Student: The target is a probable molybdenum cofactor guanylyltransferase, or possibly one domain of it.
Target sequence: MPFIPLPLVIVAGGKSSRMGSDKALLPFGDFKTLTEYQLARLQPFFERLHVSTKTRDKFDFDASFIEDNTTYTEHSPLVALLSILEYVNKPVCILSVDTPFVTPEIFHALANNLKETTDAVIAVSPSSSHPLCAIYAPSMIAKIKHALQHHNHKMHHLLEQSKTHYVHFKEDAPFLNLNHPEDYAYAKERL
Starting minibinder, our first template: MSEKLKKLPKDRREAAERLAEFYEKKKKEQEKRYKKGKFKNKERFDAYMKIMKKGFERELEKLL

The two are predicted to dock like this:
């Protein structure tokens, strides 16, 4: 059953230097932006949906936006994650905007592995782990603040020092990341 | 659709009915947002509703 009784946050901050443009604003399918595509397609499967971004001003649509905590000036996914967790203050599903084919079943599997003592549940495909296809608990707040205070911005290092559970999936295809223009062209053909 | 649901084992039928219930709740929420002017135009609303329905149908088919 793919309904997940947790909030989902689409992480749409920053732009990819590899693409030369802000991936959150790329047209995708019938949508003006990849962000809207992600919100609409996942809407029926989660308790609530939010968009994490540095500034909402780049978007021309209505959504529940969570903007980055301005106390921190770092360009780091840890700042976005901290801002999300402080806003939601409950376990939260995290999905990068640039993975358009991640399915609700993936998050259902992640949620089945979330225990009260778990800090994070991370999806792993044959080629890599996916820290932005994951569930994070509020217990991560203090750990993220500690990492930022010590200028350690590496997600994998944080996860190694946390009570992290890795859930393994058999295929890479759902985790296709739009890192390069050819990935984007390929993804558009798969719509 | 209801005929295919009646033929499922009880556990899958109940899962499909719950999925449909959540989809209808979300559909009504988006329709309310449209009436409040939360979408730029009808074309953007229609695209939103189309992909929501496609996602629901894809997940429902896995239970059938």
């Amino acid at each position: 059953m793919p309904f997940i009784p947790l909030p989902l946050v689409i992480v749409a901050g920053g732009k990819s230097s590899r693409m030369g443009s802000d991936k959150a604003l790329l047209p995708f399918g019938d949508f003006k932006t990849l962000t809207e595509y992600q919100l609409a397609r996942l809407q029926p499967f989660f308790e609530r949906l939010h968009v994490s971004t540095k500034t909402r001003d780049k978007f021309d649509f209505d959504a529940s936006f969570i903007e980055d905590n301005t106390t921190y000036t770092e360009h780091s996914p840890l700042v976005a994650l901290l801002s999300i967790l402080e806003y939601v203050n409950k376990p939260v599903c995290i999905l990068s905007v640039d993975t358009p084919f991640v399915t609700p079943e993936i998050f259902h599997a992640l949620a089945n592995n979330l225990k009260e003592t778990t800090d994070a549940v991370i999806a792993v495909s044959p080629s890599s782990s996916h820290p932005l296809c994951a569930i994070y608990a509020p217990s991560m707040i203090a750990k993220i603040k500690h990492a930022l205070q010590h200028h350690n911005h590496k997600m994998h290092h944080l996860l190694e020092q946390s009570k992290t559970h890795y859930v393994h999936f058999k295929e890479d295809a759902p985790f296709l990341n739009l890192n390069h223009p050819e990935d984007y062209a390929y993804a558009k053909e798969r719509l | 659709m209801s005929e295919k649901l009646k033929k499922l084992p009880k556990d899958r039928r109940e899962a499909a009915e719950r999925l449909a219930e959540f989809y209808e709740k979300k559909k009504k929420e988006q329709e309310k947002r449209y009436k409040k002017g939360k979408f730029k135009n009808k074309e953007r609303f229609d695209a939103y509703m189309k992909i929501m329905k496609k996602g629901f149908e894809r997940e429902l088919e896995k239970l059938l």
Every structure and binding effect here is computed, not measured, and may be wrong. Verdict on F22A plus I51V? Position 22 is on the binder's second helix and 51 on its third.

Tutor: Beneficial, by prediction: the variant ranks better and becomes the template. I51 packs on target F31, Y37, A40 and R41; V51 keeps all of those but Y37. A22 still packs on target F3, as F22 did. Elsewhere, binder Y23 gains contact with target P44, while K50 loses its salt bridge with target D30. Perhaps the smaller side chains simply fit more easily, but the contacts don't settle it, and the two swaps can't be separated.

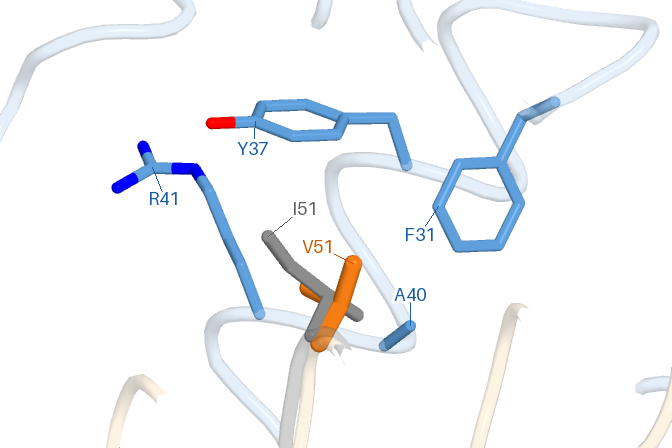
I51V in close-up, with the old side chain gray, the new one orange, and target residues F31, Y37, A40 and R41 blue. The close-ups each come from a single predicted structure, whose polar contacts are dashed; a bond that most other predictions lack is treated as absent in the text.

Student: Now K26R with F56L. K26 is on helix 2 and F56 on helix 3. Is the pair predicted to improve, impair or maintain binding?

Tutor: It likely impairs predicted binding, and by a large margin, so the template stays. K26 is busy: its side chain H-bonds to the target's backbone at Q43, F46 and E47, and to the side chain of Q43. F56 only grazes target F45. With both swaps, the model finds no dependable placement for the binder, so no new contacts can be read. Arginine keeps the positive charge but is bulkier, which may not suit this spot, though F56L could share the blame.

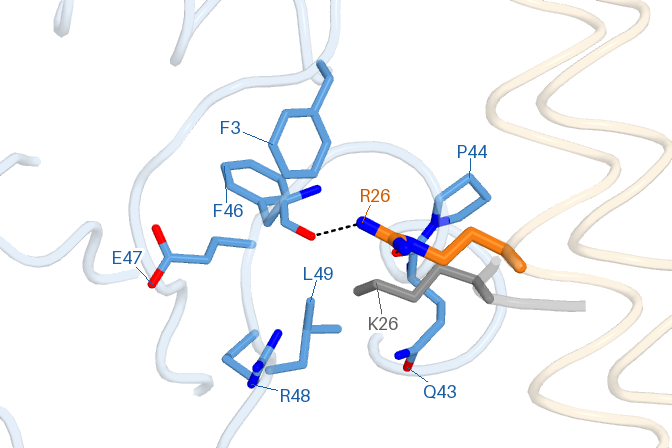
K26R in close-up, with target residues F3, Q43, P44, F46, E47, R48 and L49.

Student: I only have budget for variants with better predicted binding. Does K26Q with K50Y qualify? K50 is on helix 3.

Tutor: It doesn't; predicted binding goes down, again by a lot. The same K26 hydrogen bonds are at stake, whereas K50 has only a faint contact with target D30. Once more the predicted complex loses its footing. Glutamine can hydrogen-bond, but it is shorter than lysine and uncharged, which may be why it is a poor stand-in. The pairing with K50Y leaves that unproven.

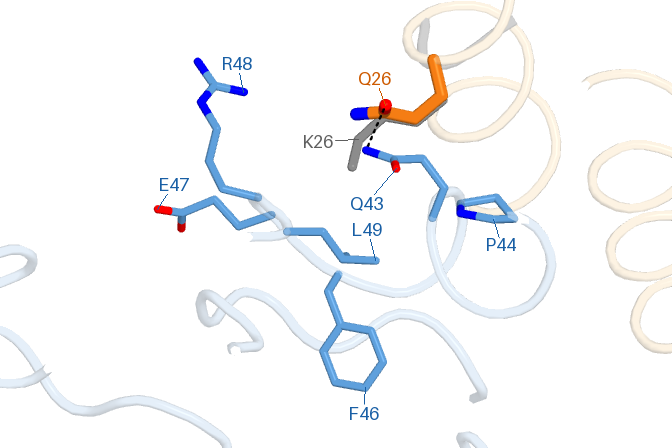
K26Q in close-up, with target residues Q43, P44, F46, E47, R48 and L49.

Student: Verdict on R44H plus K62R, both on helix 3?

Tutor: Neutral, as predicted, so the template is kept. R44 forms salt bridges with target E36 and D60, despite sitting near the like-charged K32 of the target. H44 gives up D60 but H-bonds to E36 and packs on it. R62 keeps the salt bridge that K62 makes with target E105. A polar partner for E36 and a positive charge facing E105 may be enough to hold things level.

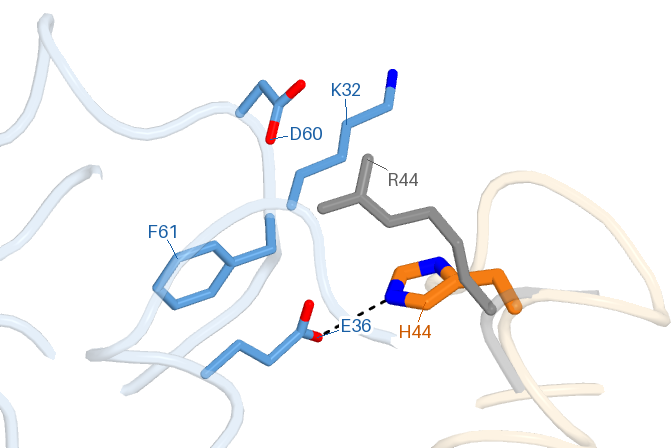
R44H in close-up, with target residues K32, E36, D60 and F61.

Student: Same two positions, different chemistry: R44V with K62E. Estimate the effect.

Tutor: It likely impairs predicted binding, and severely. The template's R44 has its salt bridges to target E36 and D60, and K62 has its own to target E105. Valine can't form a salt bridge, and glutamate puts a negative charge where the target already has one. The model no longer places this variant reliably. Lost charge pairing is a reasonable suspect, but the contacts can't say which swap does more harm.

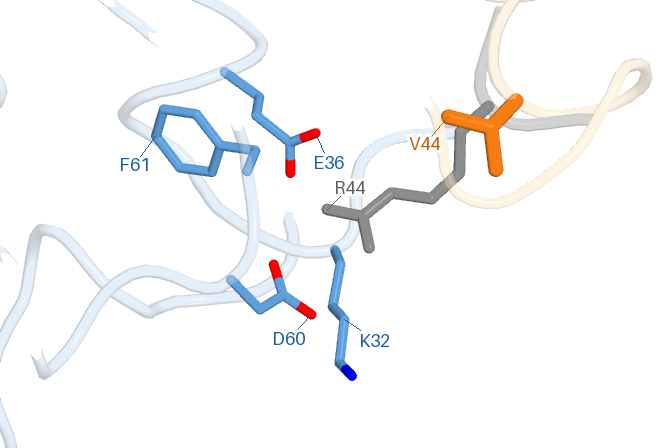
R44V in close-up, the variant laid onto the earlier design's pose, with target residues K32, E36, D60 and F61.

Student: Does A47G with K62Y earn a place in an improvements-only budget? Both are on helix 3.

Tutor: It doesn't; binding is predicted to fall far. A47 lightly touches target D30 and F31, and G47 keeps only a light touch on F31. Y62 merely brushes target E105, where K62 had a salt bridge; tyrosine has no positive charge to offer there. K26 also loses its H-bond to the backbone of target Q43. Glycine could be hurting the helix too, so the drop can't be pinned on one swap.

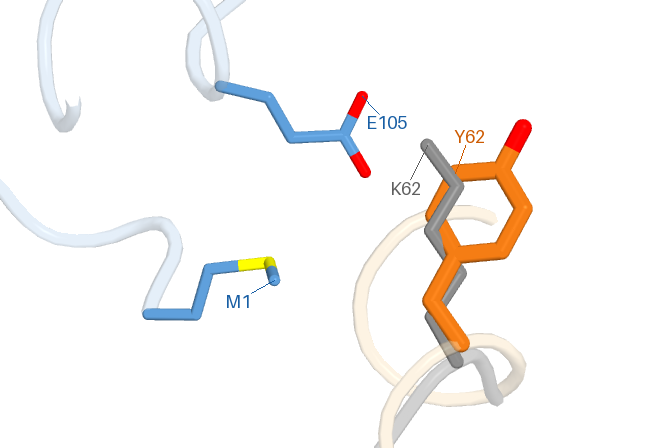
K62Y in close-up, with target residues M1 and E105.

Student: Verdict on R33M plus M52F? R33 is on helix 2, M52 on helix 3.

Tutor: Detrimental, and heavily so, according to the prediction. R33 forms a salt bridge with target D62 and H-bonds to its backbone. M52 packs on target Q43 and P44. The variant has no trustworthy modelled pose, so what F52 would touch is unknown. Methionine can't replace arginine's charge opposite D62, which probably matters, but the larger F52 may add trouble of its own.

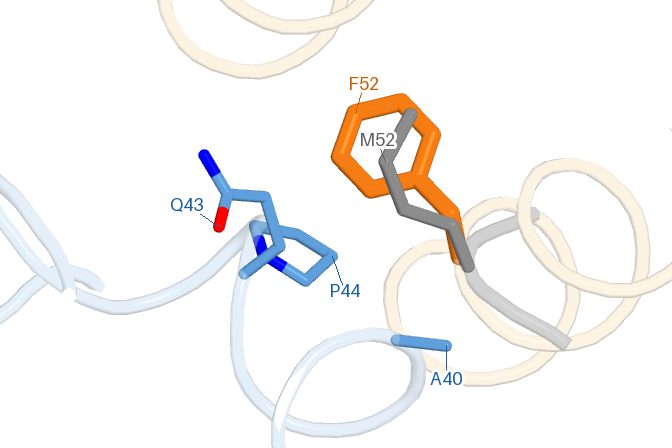
M52F in close-up, with target residues A40, Q43 and P44.

Student: Next, A22S on helix 2 with Y48F on helix 3. Better, worse or unchanged?

Tutor: Better, by prediction, so S22 and F48 join V51 in the template. S22 still packs on target F3, and its side chain adds an H-bond to the backbone of P44. Y48 packs on target F31, L39 and A40 and H-bonds to Q43; F48 trades that H-bond for packing on Q43 and keeps the rest. Losing a hydroxyl may cost little on such a greasy patch. K26 drops two of its H-bonds, to the side chain of Q43 and the backbone of E47, yet the predicted balance is favorable. How the two swaps share the gain is unknown.

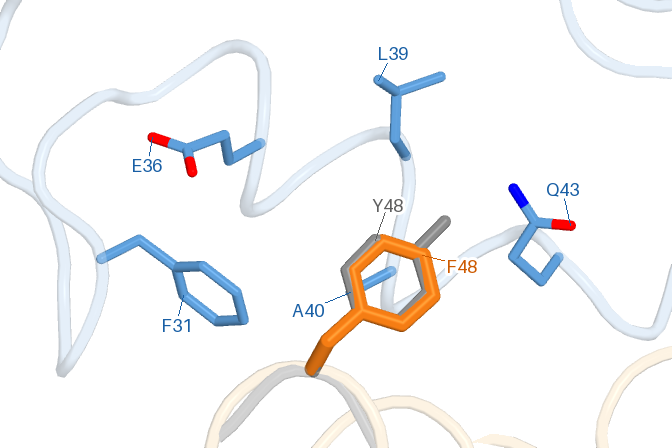
Y48F in close-up, with target residues F31, E36, L39, A40 and Q43.

Student: With the budget still limited to predicted gains, does R18I plus R58E qualify? R18 is on helix 2, R58 on helix 3.

Tutor: It doesn't; predicted binding is flat, and the template stands. R18 packs on target F3, and I18 packs on both M1 and F3. Position 58 has no steady contact with the target before or after. R18 has no charged partner in the model, so a greasy side chain plausibly serves as well there.

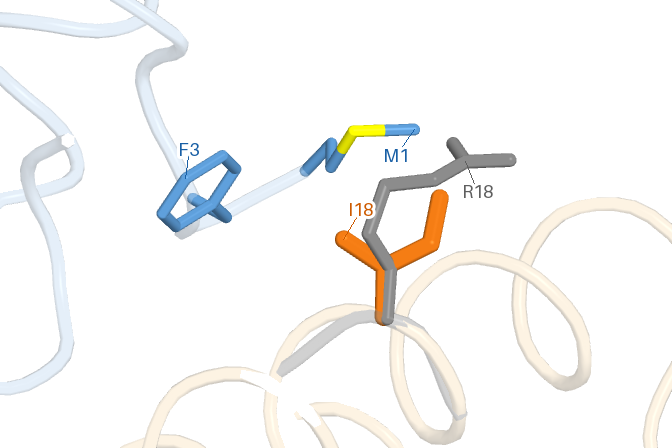
R18I in close-up, with target residues M1 and F3.

Student: Verdict on F48L with K50R, both on helix 3?

Tutor: Detrimental, by a plain margin in the prediction. F48 packs on target F31, L39, A40 and Q43, but L48 keeps only A40. R50 gains a salt bridge with target D30, where K50 had a faint touch, and that doesn't rescue the variant. The likely reason is that leucine lacks the broad aromatic ring that covers this patch, though K50R can't be cleared entirely.

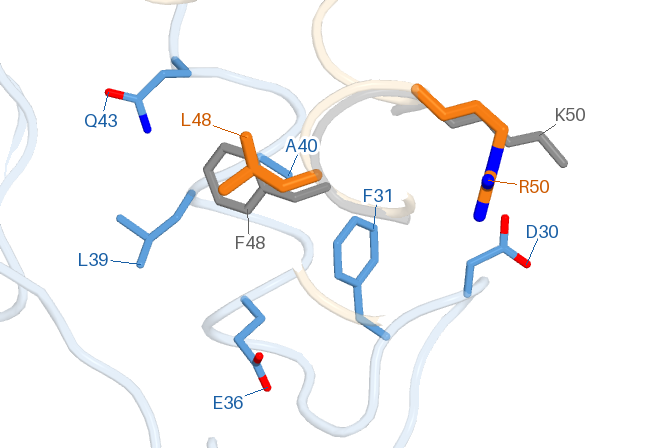
F48L and K50R in close-up, with target residues D30, F31, E36, L39, A40 and Q43.

Student: R18I again, this time with A20T, also on helix 2. What's the estimate?

Tutor: It likely maintains predicted binding, with no reason to replace the template. I18 again packs on target M1 as well as F3, and position 20 has no steady target contact with either residue. That fits the earlier result: in both pairings, isoleucine at 18 is tolerated without a predicted gain.

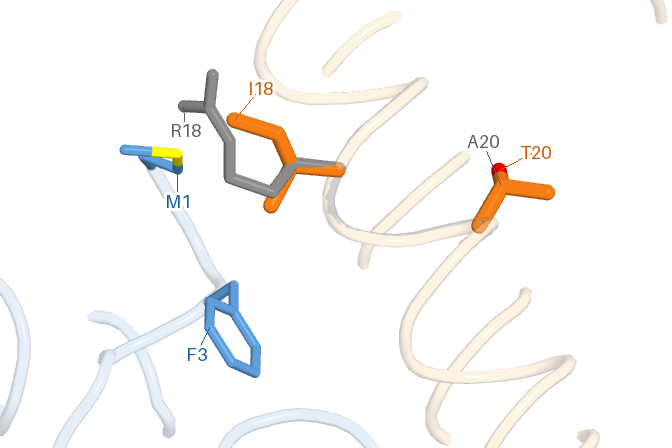
R18I and A20T in close-up, with target residues M1 and F3.

Student: Would Y34F with E43K qualify as a predicted improvement? Y34 is on helix 2, E43 on helix 3.

Tutor: It doesn't; binding is predicted to stay flat. Neither position has a steady contact with the target, before or after. Swaps away from the interface have little to act on directly, even one that reverses a charge, as E43K does. The template is unchanged.

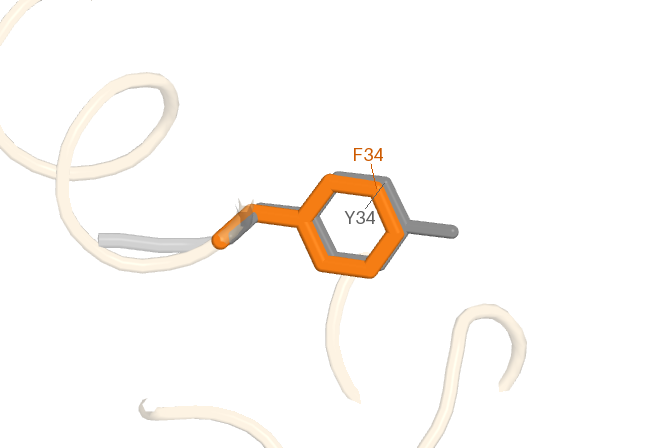
Y34F in close-up; no target residue is close enough to be drawn.

Student: Verdict on R44G plus F48L, both on helix 3?

Tutor: Detrimental, with a large predicted loss. R44 forms salt bridges with target E36 and D60, and F48 covers F31, L39, A40 and Q43. The variant has no pose to rely on, so its contacts stay unknown. Glycine has no side chain to pair with those acids, and L48 was already in a losing variant, so either swap could contribute.

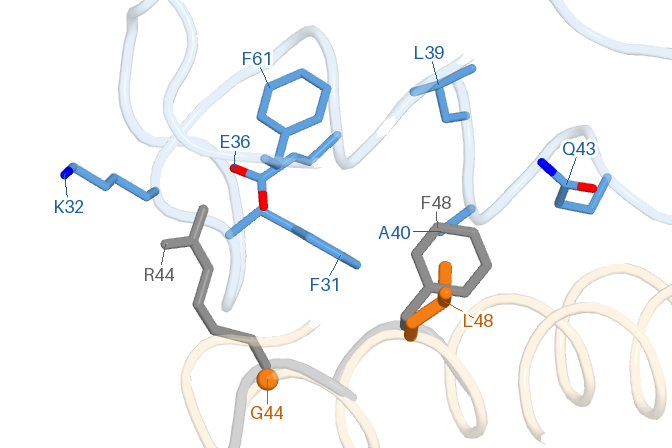
F48L and R44G in close-up, the variant laid onto the earlier design's pose, with target residues F31, K32, E36, L39, A40, Q43 and F61.

Student: Now the loop between helices 2 and 3: K38Q with K40R. Is predicted binding improved, impaired or maintained?

Tutor: Likely maintained, going by the prediction, so the template holds. K38 packs on target D62; Q38 does too, and its backbone H-bonds with the backbone of D62. K40 packs on target D60, and R40 forms a salt bridge with it. Against that, R33 loses its salt bridge with D62. The gains and losses may roughly cancel.

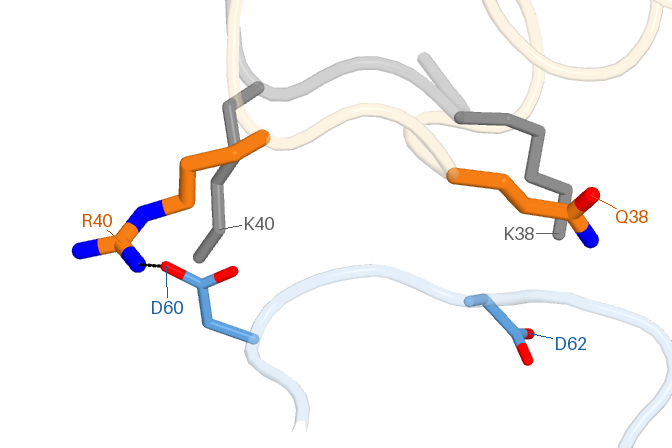
K38Q and K40R in close-up, with target residues D60 and D62.

Student: Does K26R with F48E fit the improvements-only budget?

Tutor: It doesn't; binding is predicted to drop sharply. In the template, K26 H-bonds to the backbone of target Q43 and F46, and F48 packs on F31, L39, A40 and Q43. The model can't place the variant with any confidence. A charged glutamate is a poor match for that mostly greasy patch, and K26R has now appeared in two failing pairs, so neither swap can be singled out.

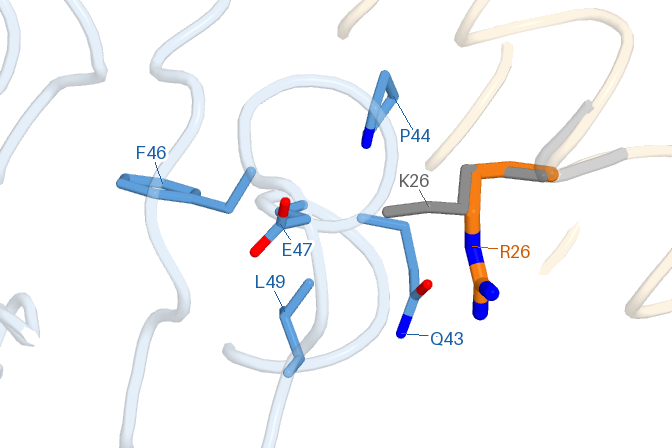
K26R in close-up, the variant laid onto the earlier design's pose, with target residues Q43, P44, F46, E47 and L49.

Student: Verdict on R33V plus F56W, on helices 2 and 3?

Tutor: Detrimental, and predicted to be far worse. V33 has no steady target contact, so R33's salt bridge with target D62 and its side-chain H-bond to the backbone there are both gone. W56 does pack on target P44, where F56 only skimmed P44 and F45. That added contact doesn't make up the difference, and the missing charge at 33 is the likelier cause, though not an isolated one.

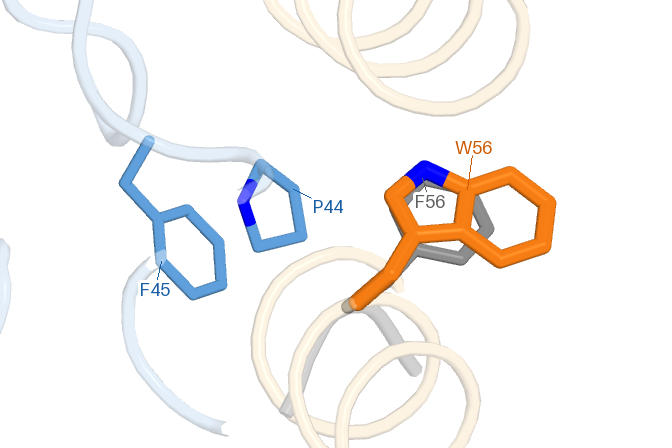
F56W in close-up, with target residues P44 and F45.

Student: So which design finishes on top?

Tutor: The template carrying F22S, Y48F and I51V, predicted to be far better than the start.
Final sequence: MSEKLKKLPKDRREAAERLAESYEKKKKEQEKRYKKGKFKNKERFDAFMKVMKKGFERELEKLL

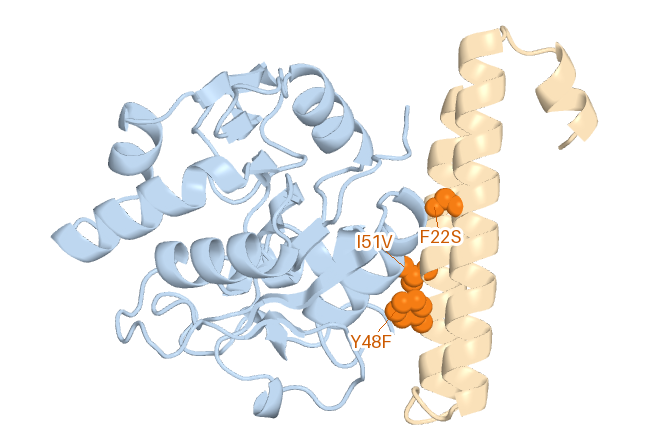
The whole final complex, target pale blue and binder pale orange, with the side chains that differ from the start as orange spheres.

Student: What does this target want from a binder?

Tutor: The predictions favor a greasy center with charged and polar anchors around it. At 48, a flat aromatic suits target F31, L39, A40 and Q43; leucine and glutamate appear only in losing pairs. Valine at 51 serves the same patch, and small serine at 22 suits F3 and P44.

Around that, keep lysine at 26 for the target backbone at Q43 and F46: arginine and glutamine both sit in failing variants. Keep arginine at 33 for D62, since methionine and valine fare badly there. At 44, arginine or perhaps histidine can answer E36, while valine and glycine look risky. At 62, a positive charge suits E105; avoid glutamate and tyrosine. All these losses came in pairs, so they are strong hints, not proof. Position 18 and the loop at 38 and 40 look more forgiving.